Shaping a nanobody against a HicB-like antitoxin

The surface this nanobody covers is built mainly from beta strands, with a tryptophan, an isoleucine and several small residues in the middle and acidic side chains around the rim. It belongs to a HicB-like antitoxin domain-containing protein from Enterobacterales. All structures and binding outcomes here are predictions, untested by experiment.

Target sequence: MLYPAFIEIDTDGTASGWFPDVDGCIFAGKDIDEACADAASAIRAHFEALVENELKIPAPKPMQEHIIANAAEYTGGQWAVINVDGNQVN

Starting nanobody: EVQLVESGGGLVQPGGSLRLSCAASGYPIRDLITGWYRQAPGKGREFVAAIFKLGGTNYADSVKGRFTISRDNSKNTVYLQMNSLRAEDTAVYYCAARDFVDVDKDYWGQGTQVTVSS

Predicted complex (target, then binder):
Amino acid sequence: MLYPAFIEIDTDGTASGWFPDVDGCIFAGKDIDEACADAASAIRAHFEALVENELKIPAPKPMQEHIIANAAEYTGGQWAVINVDGNQVN
Amino acid sequence: EVQLVESGGGLVQPGGSLRLSCAASGYPIRDLITGWYRQAPGKGREFVAAIFKLGGTNYADSVKGRFTISRDNSKNTVYLQMNSLRAEDTAVYYCAARDFVDVDKDYWGQGTQVTVSS
């Protein structure tokens, strides 16, 4: 499934962000490439913890829906889409 | 080494307000992602809010509209303004931070107790 992620990139190249559909799933890196790698790792770890505690995996909403609902919250950054496939463990 | 010290917790009645502070030392708070987490008795640690390097903020659904995270870089301090408090907000509140170089290392404060009770 594809999850939108919102990413801030500072003038020094550092990047960080969060997944609007996944409470508490944040990520960071010294550049955009590391931040995206951290995002993929963080959301996978977050979902593994949810499953371990018998909690539901939140469904992704389209990026446009988040922008429309909270336009002011999503300014000055960039969007990425992170693919999460539960069958990639092995 | 980054050190975080929370303050501002206490006993408050339902509907009341509290303001938590997280004073950082050893590193500029501007260069950290800083947030608040909470843990109620018998429950796991729960995300509350985060503030990002460029001022972006993210909130748990359970606190949106009631809690506000903010940062004062000149005081190296992050705040959590908690309004319309409910019994369910009773927990130990922890300040946490992450730098951009070692994304696997989290820094945690010792926590401050918030109790919402009539």
């Amino acid at each position: 499934m594809l999850y939108p992620a919102f990413i801030e990139i500072d003038t020094d190249g550092t990047a960080s962000g969060w997944f609007p559909d996944v409470d508490g799933c944040i990520f960071a890196g010294k550049d955009i490439d590391e931040a995206c790698a951290d995002a993929a790792s963080a959301i996978r770890a977050h979902f593994e913890a949810l499953v371990e505690n018998e909690l539901k995996i939140p469904a992704p909403k389209p990026m446009q829906e988040h922008i429309i609902a909270n336009a002011a919250e999503y300014t000055g950054g960039q969007w990425a889409v992170i693919n999460v496939d539960g069958n990639q463990v092995n | 080494e980054v050190q975080l010290v929370e303050s501002g917790g206490g006993l408050v009645q339902p509907g009341g307000s509290l303001r938590l502070s997280c004073a950082a030392s050893g590193y500029p708070i501007r260069d950290l992602i800083t947030g608040w987490y909470r843990q109620a008795p018998g429950k796991g640690r729960e995300f509350v809010a985060a503030i990002f390097k460029l001022g972006g903020t993210n909130y748990a659904d359970s606190v949106k509209g009631r809690f506000t995270i903010s940062r004062d870089n000149s005081k190296n301090t992050v705040y959590l303004q908690m309004n319309s408090l409910r019994a369910e907000d009773t927990a130990v509140y922890y300040c946490a931070a992450r730098d951009f170089v070692d994304v696997d290392k989290d820094y945690w404060g010792q926590g401050t107790q918030v109790t919402v009770s009539s």

Numbering is sequential along each chain, not by an antibody scheme. The binder's CDR2 lies across target E8, D10, W18 and I26, while CDR3 reaches target T14, A28 and the helix residue D38. Each step edits the parent sequence, the best design so far. Edited residues are always the binder's, and the partners they contact are the target's.

The first step is F100Y/V103Y in CDR3. F100 rests on T14, A15, S16, A28 and G29 and pairs its backbone with that of K30, while V103 touches A28 and D38. Predicted affinity decreases. Y100 gains a hydrogen bond to S16 but loses A28, G29 and K30, and Y103 now covers A28 and G29. The larger side chains may displace the loop.

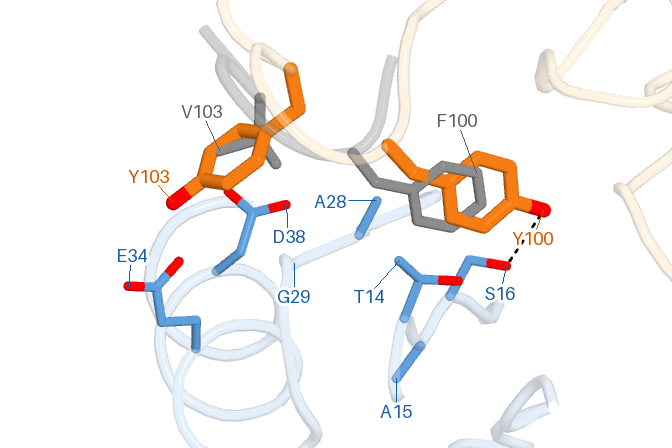
F100Y/V103Y near target S16, A28 and D38, with old side chains in gray, new ones in orange and target residues in blue. Only one of the repeated predictions is pictured each time, with dashes for its possible hydrogen bonds; the text follows the consensus of the predictions, so the two can differ.

F52L/N58D edits CDR2, where F52 covers S16, G17, W18 and I26, and N58 leans on W18. Computed binding is about the same, so the parent sequence stays. Leucine reaches the same patch, suggesting that a ring is dispensable. D58 hydrogen-bonds to the G24 backbone but sits near the negative D23, effects that may cancel.

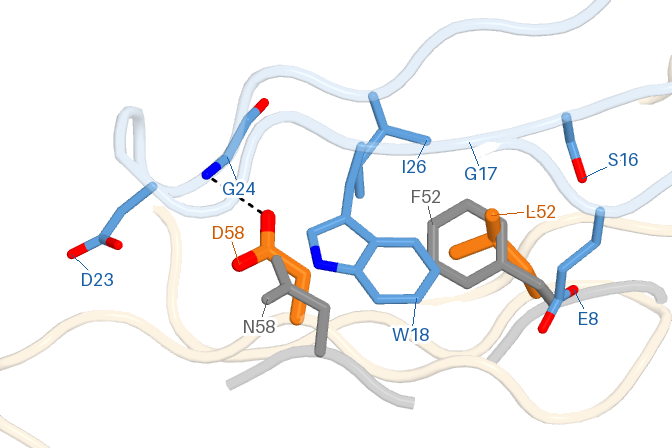
F52L/N58D beside target W18, D23, G24 and I26.

R30L/T57P changes a CDR1 arginine with no lasting contact and a CDR2 threonine that grazes W18 and E73. The modelled interaction gets much weaker. The binder cannot be placed reliably, so contacts offer no explanation, though proline might distort the CDR2 backbone.

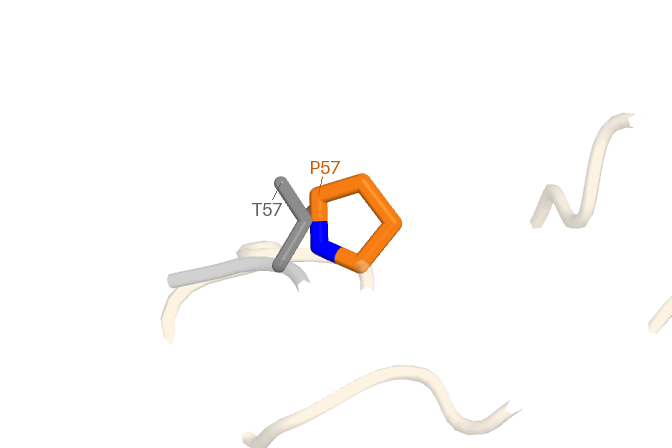
T57P, with no target residue near enough to draw.

In F52S/G56Y/V103S, the old residues are F52 on the W18 patch, G56 with a backbone hydrogen bond to E8, and V103 against A28 and D38. The variant underperforms in silico. S52 bonds to E8, Y56 meets F6, W18 and Y74, and S103 hardly reaches its partners. Uncovering the central patch plausibly costs more than the tyrosine adds.

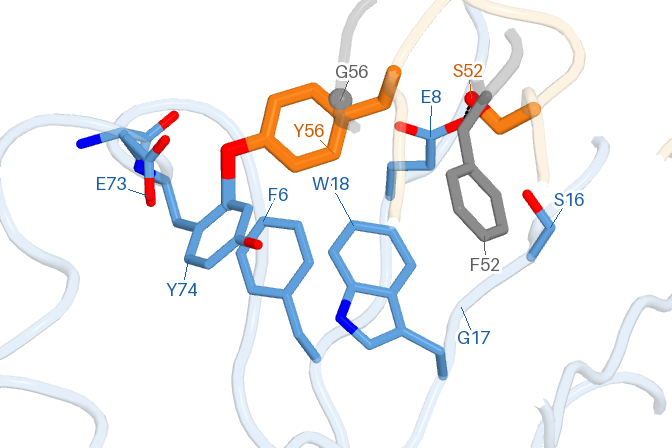
F52S/G56Y with target F6, E8, W18 and Y74.

Next is K53R/L54M in CDR2. K53 forms salt bridges with D10 and D12 and a hydrogen bond to T14, while L54 lies against E8 and D10. Computed binding goes down. Both new residues keep the old contacts, and although binder V103 slips off D38, the contacts give no clear reason.

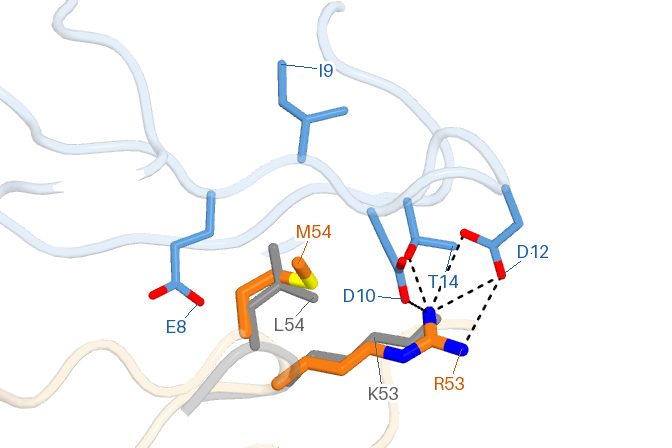
K53R/L54M near target E8, D10, D12 and T14.

F52W/T57Y enlarges both the ring on the W18 patch and the threonine at the edge of E73. Predicted affinity decreases sharply, and no dependable binding mode emerges. Crowding is possible, but either edit could be responsible.

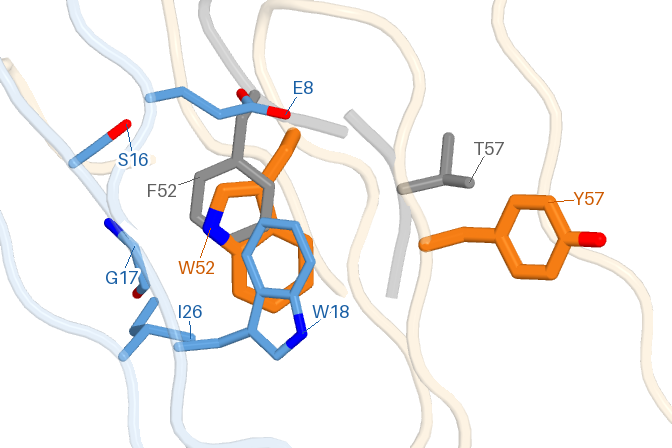
F52W/T57Y with target S16, G17, W18 and I26.

K53Y/N58T/F100L replaces the lysine paired with D10 and D12, the asparagine on W18 and the ring spanning T14 and A28. This is expected to be a far weaker binder. Its position on the target is uncertain, and removing the lysine's charge is only one candidate cause.

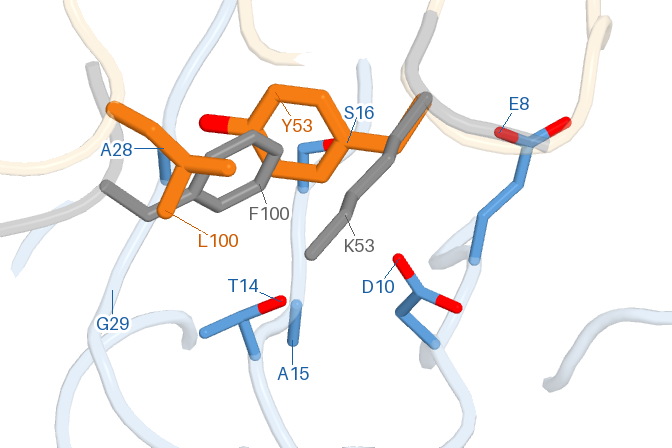
K53Y/F100L beside target D10, T14, S16 and A28.

N58Q/V103K lengthens the amide resting on W18 and puts a charge where valine touches A28 and D38. Predicted affinity increases, and this becomes the parent sequence. Q58 keeps W18, meets D23 and hydrogen-bonds to the backbone of F19, V22 and G24. K103 forms salt bridges with E34 and D38, and binder T57 gains a backbone hydrogen bond to E73. Longer reach into the target loop and complementary charge at the helix may both contribute.

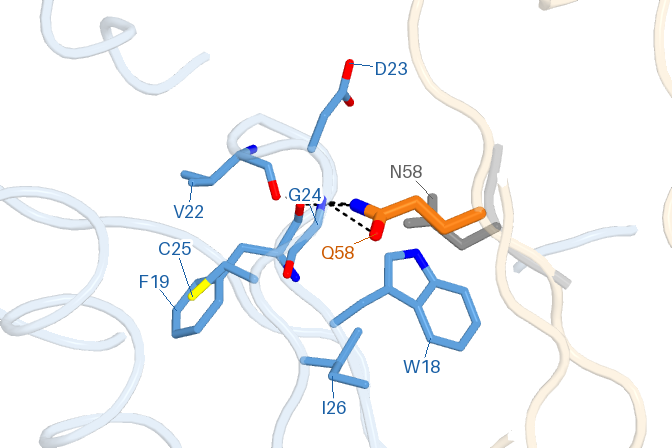
N58Q among target W18, F19, V22, D23 and G24.

G56Q/F100M alters the glycine bonded to E8 and the phenylalanine, which now covers T14, A15, S16 and A28. The modelled interaction is essentially unchanged, and the edits are not kept. M100 has the same partners. Q56 reaches W18 and the E73 backbone, but binder T57 loses its backbone bond to E73 and Q58 lets go of F19 and V22. Gains and losses seem to balance.

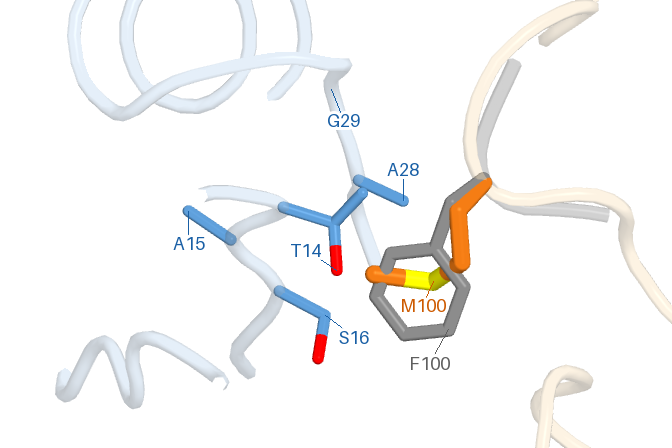
F100M near target T14, A15, S16 and A28.

L54N/R98T replaces the leucine against E8 and D10 and the CDR3 arginine that forms a salt bridge with D38. Computed binding goes down steeply. N54 keeps its neighbours and adds a hydrogen bond to the I9 backbone, but T98 finds no stable partner. A salt bridge that binder R30 makes with D10 in the parent sequence also disappears. The lost charge pairs are a likely cause.

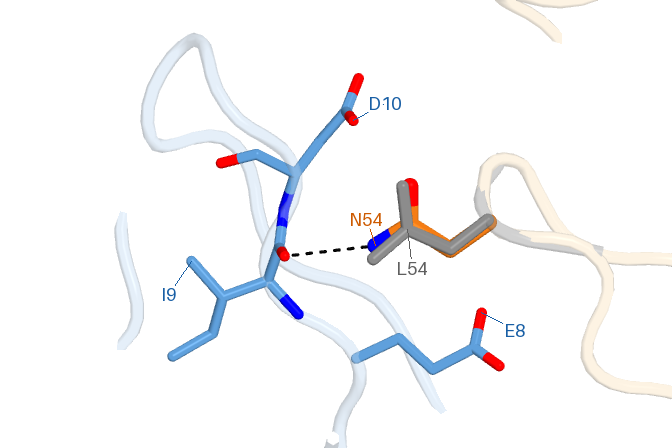
L54N beside target E8, I9 and D10.

R30Y/K53R/R98T edits the residues that pair with D10, with D10 and D12, and with D38, respectively. The modelled interaction gets weaker. Y30 has no persistent contact, R53 holds D10 and T14 but loses D12, and T98 touches I26 instead of D38. Poorer pairing with the acidic rim again seems the likely explanation.

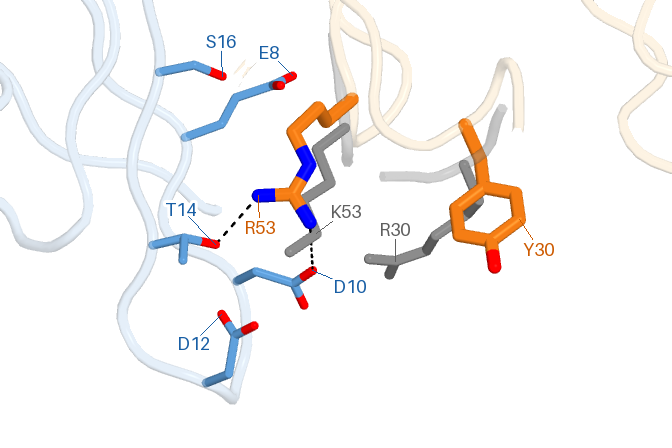
R30Y/K53R with target D10, D12 and T14.

In F52I/T57Y/F100D, the old residues are F52 on G17, W18 and I26, T57 bonded to E73, and F100 on the T14 and A28 patch. The variant underperforms by a wide margin in silico, with no trustworthy placement. Aspartate would probably suit this acidic target poorly, but T57Y also appeared in an earlier variant that could not be placed.

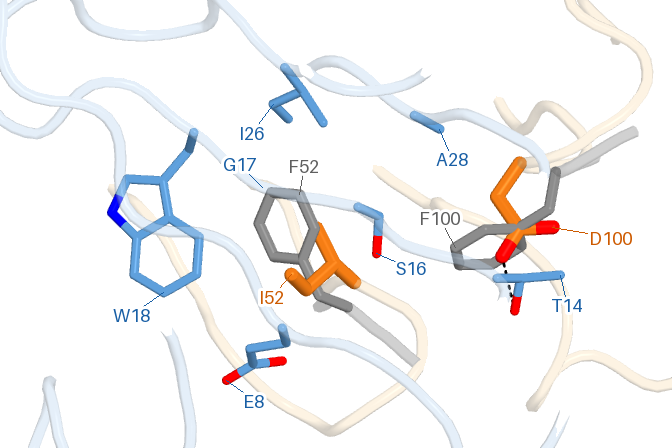
F52I/F100D near target T14, W18, I26 and A28.

F52Q/L54D/G56R changes the ring on W18 and I26, the leucine on E8 and D10, and the glycine bonded to E8. Predicted affinity decreases greatly. The complex is too uncertain to read, although chemistry suggests that D54 would repel the nearby acids and Q52 would cover a nonpolar patch poorly.

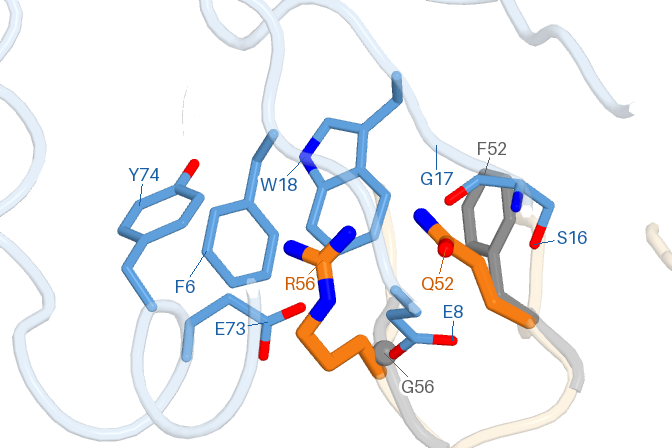
F52Q/G56R laid onto the parent sequence's pose, with target E8, W18, E73 and Y74.

F52M/L54K/F100I replaces F52 on G17, W18 and I26, L54 on E8 and D10, and F100 on T14, A15, S16 and A28. Computed binding goes up, and all three edits are carried forward. M52 keeps its patch and adds S16, K54 lies along E8 and bonds to the I9 backbone, and I100 sits on T14, A28 and G29. Binder I33 also reaches I26. Flexible packing and extra positive charge may both help. The I9 bond alone is a doubtful explanation, since N54 makes it too.

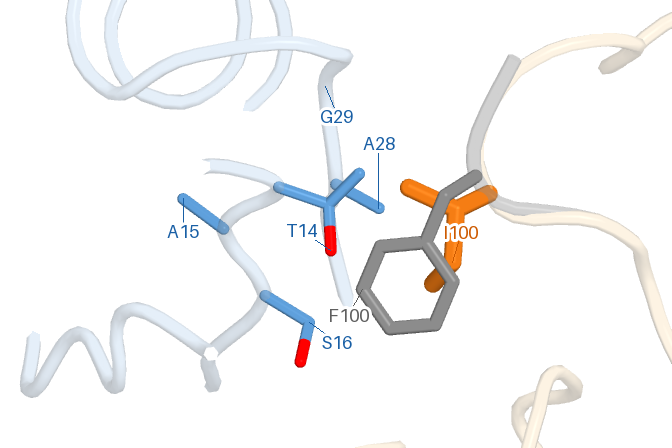
F100I beside target T14, A28 and G29.

P28T/D106V changes a CDR1 residue and a CDR3 residue, neither in lasting contact with the target. The variant outperforms the parent sequence in silico and takes its place. The new residues have no steady partners either, so contacts do not explain the gain. Altered loop flexibility or the removal of a negative charge might contribute.

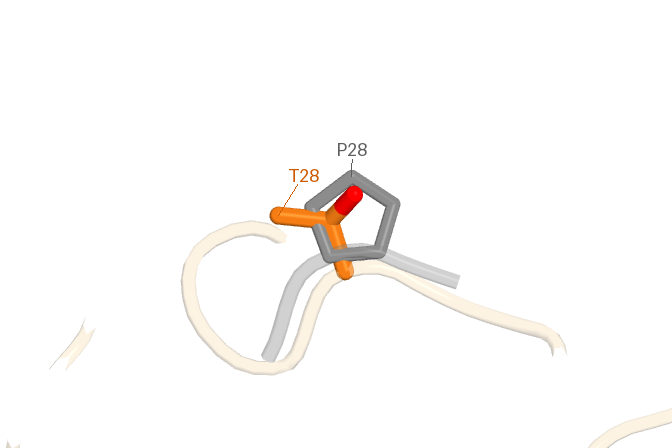
P28T, with no target residue within drawing distance.

R30M/K53I/G55P replaces the arginine paired with D10, the lysine holding D10, D12 and T14, and a CDR2 glycine that brushes E8. The result is expected to be a much weaker binder. M30 has no stable partner, I53 settles on T14, A15 and S16, and P55 still only skims E8. Binder K54 loses I9 and D10 as well. The new packing probably cannot make up for the missing salt bridges.

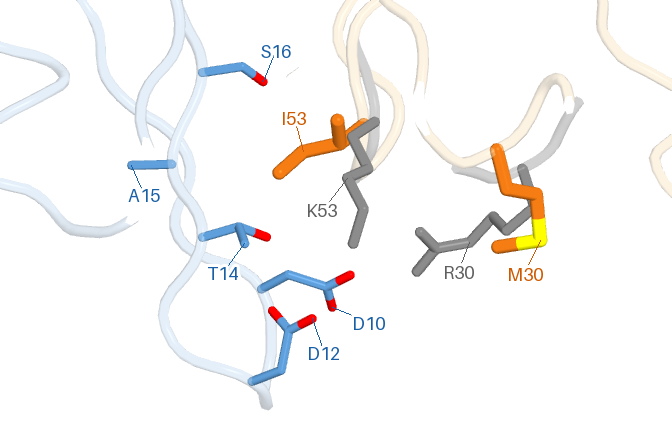
R30M/K53I near target D10, D12, T14 and S16.

The best design overall carries P28T/F52M/L54K/N58Q/F100I/V103K/D106V. Its predicted affinity is far higher than that of the starting nanobody, and its interface is modelled with confidence.

Final sequence: EVQLVESGGGLVQPGGSLRLSCAASGYTIRDLITGWYRQAPGKGREFVAAIMKKGGTQYADSVKGRFTISRDNSKNTVYLQMNSLRAEDTAVYYCAARDIVDKDKVYWGQGTQVTVSS

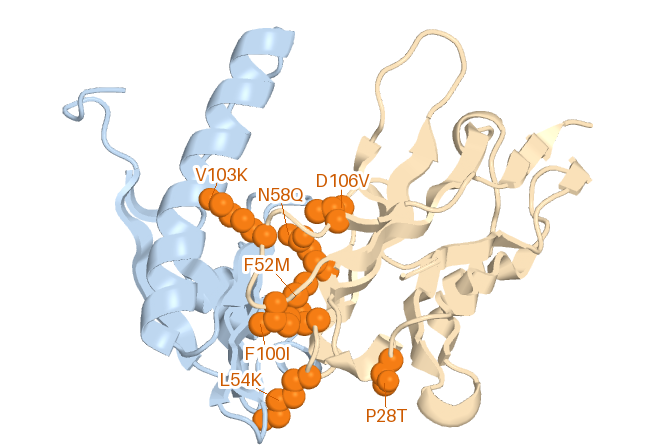
The whole final complex, with the target in pale blue, the binder in pale orange and side chains that differ from the start as orange spheres.

Against this target, the predictions favor positive charge facing the acidic rim: binder R30 at D10, K53 at D10 and D12, K54 beside E8 and D10, and R98 at D38. K103 fits that pattern, although its salt bridges are not among the final contacts. In the middle they favor medium-sized nonpolar side chains, with M52 over W18 and I26 and I100 over T14, A28 and G29. Neutral polar residues complete the interface, Q58 bonding to the backbone of the loop from F19 to G24 and T57 to E73.

The predictions disfavor replacing binder K53, even with arginine, and giving up R30 or R98. They also argue against proline or tyrosine at binder position 57, serine, glutamine, isoleucine or tryptophan at 52, and aspartate at 54 or 100. Every step combines edits, so each of these preferences is an inference from combinations rather than the isolated effect of one residue.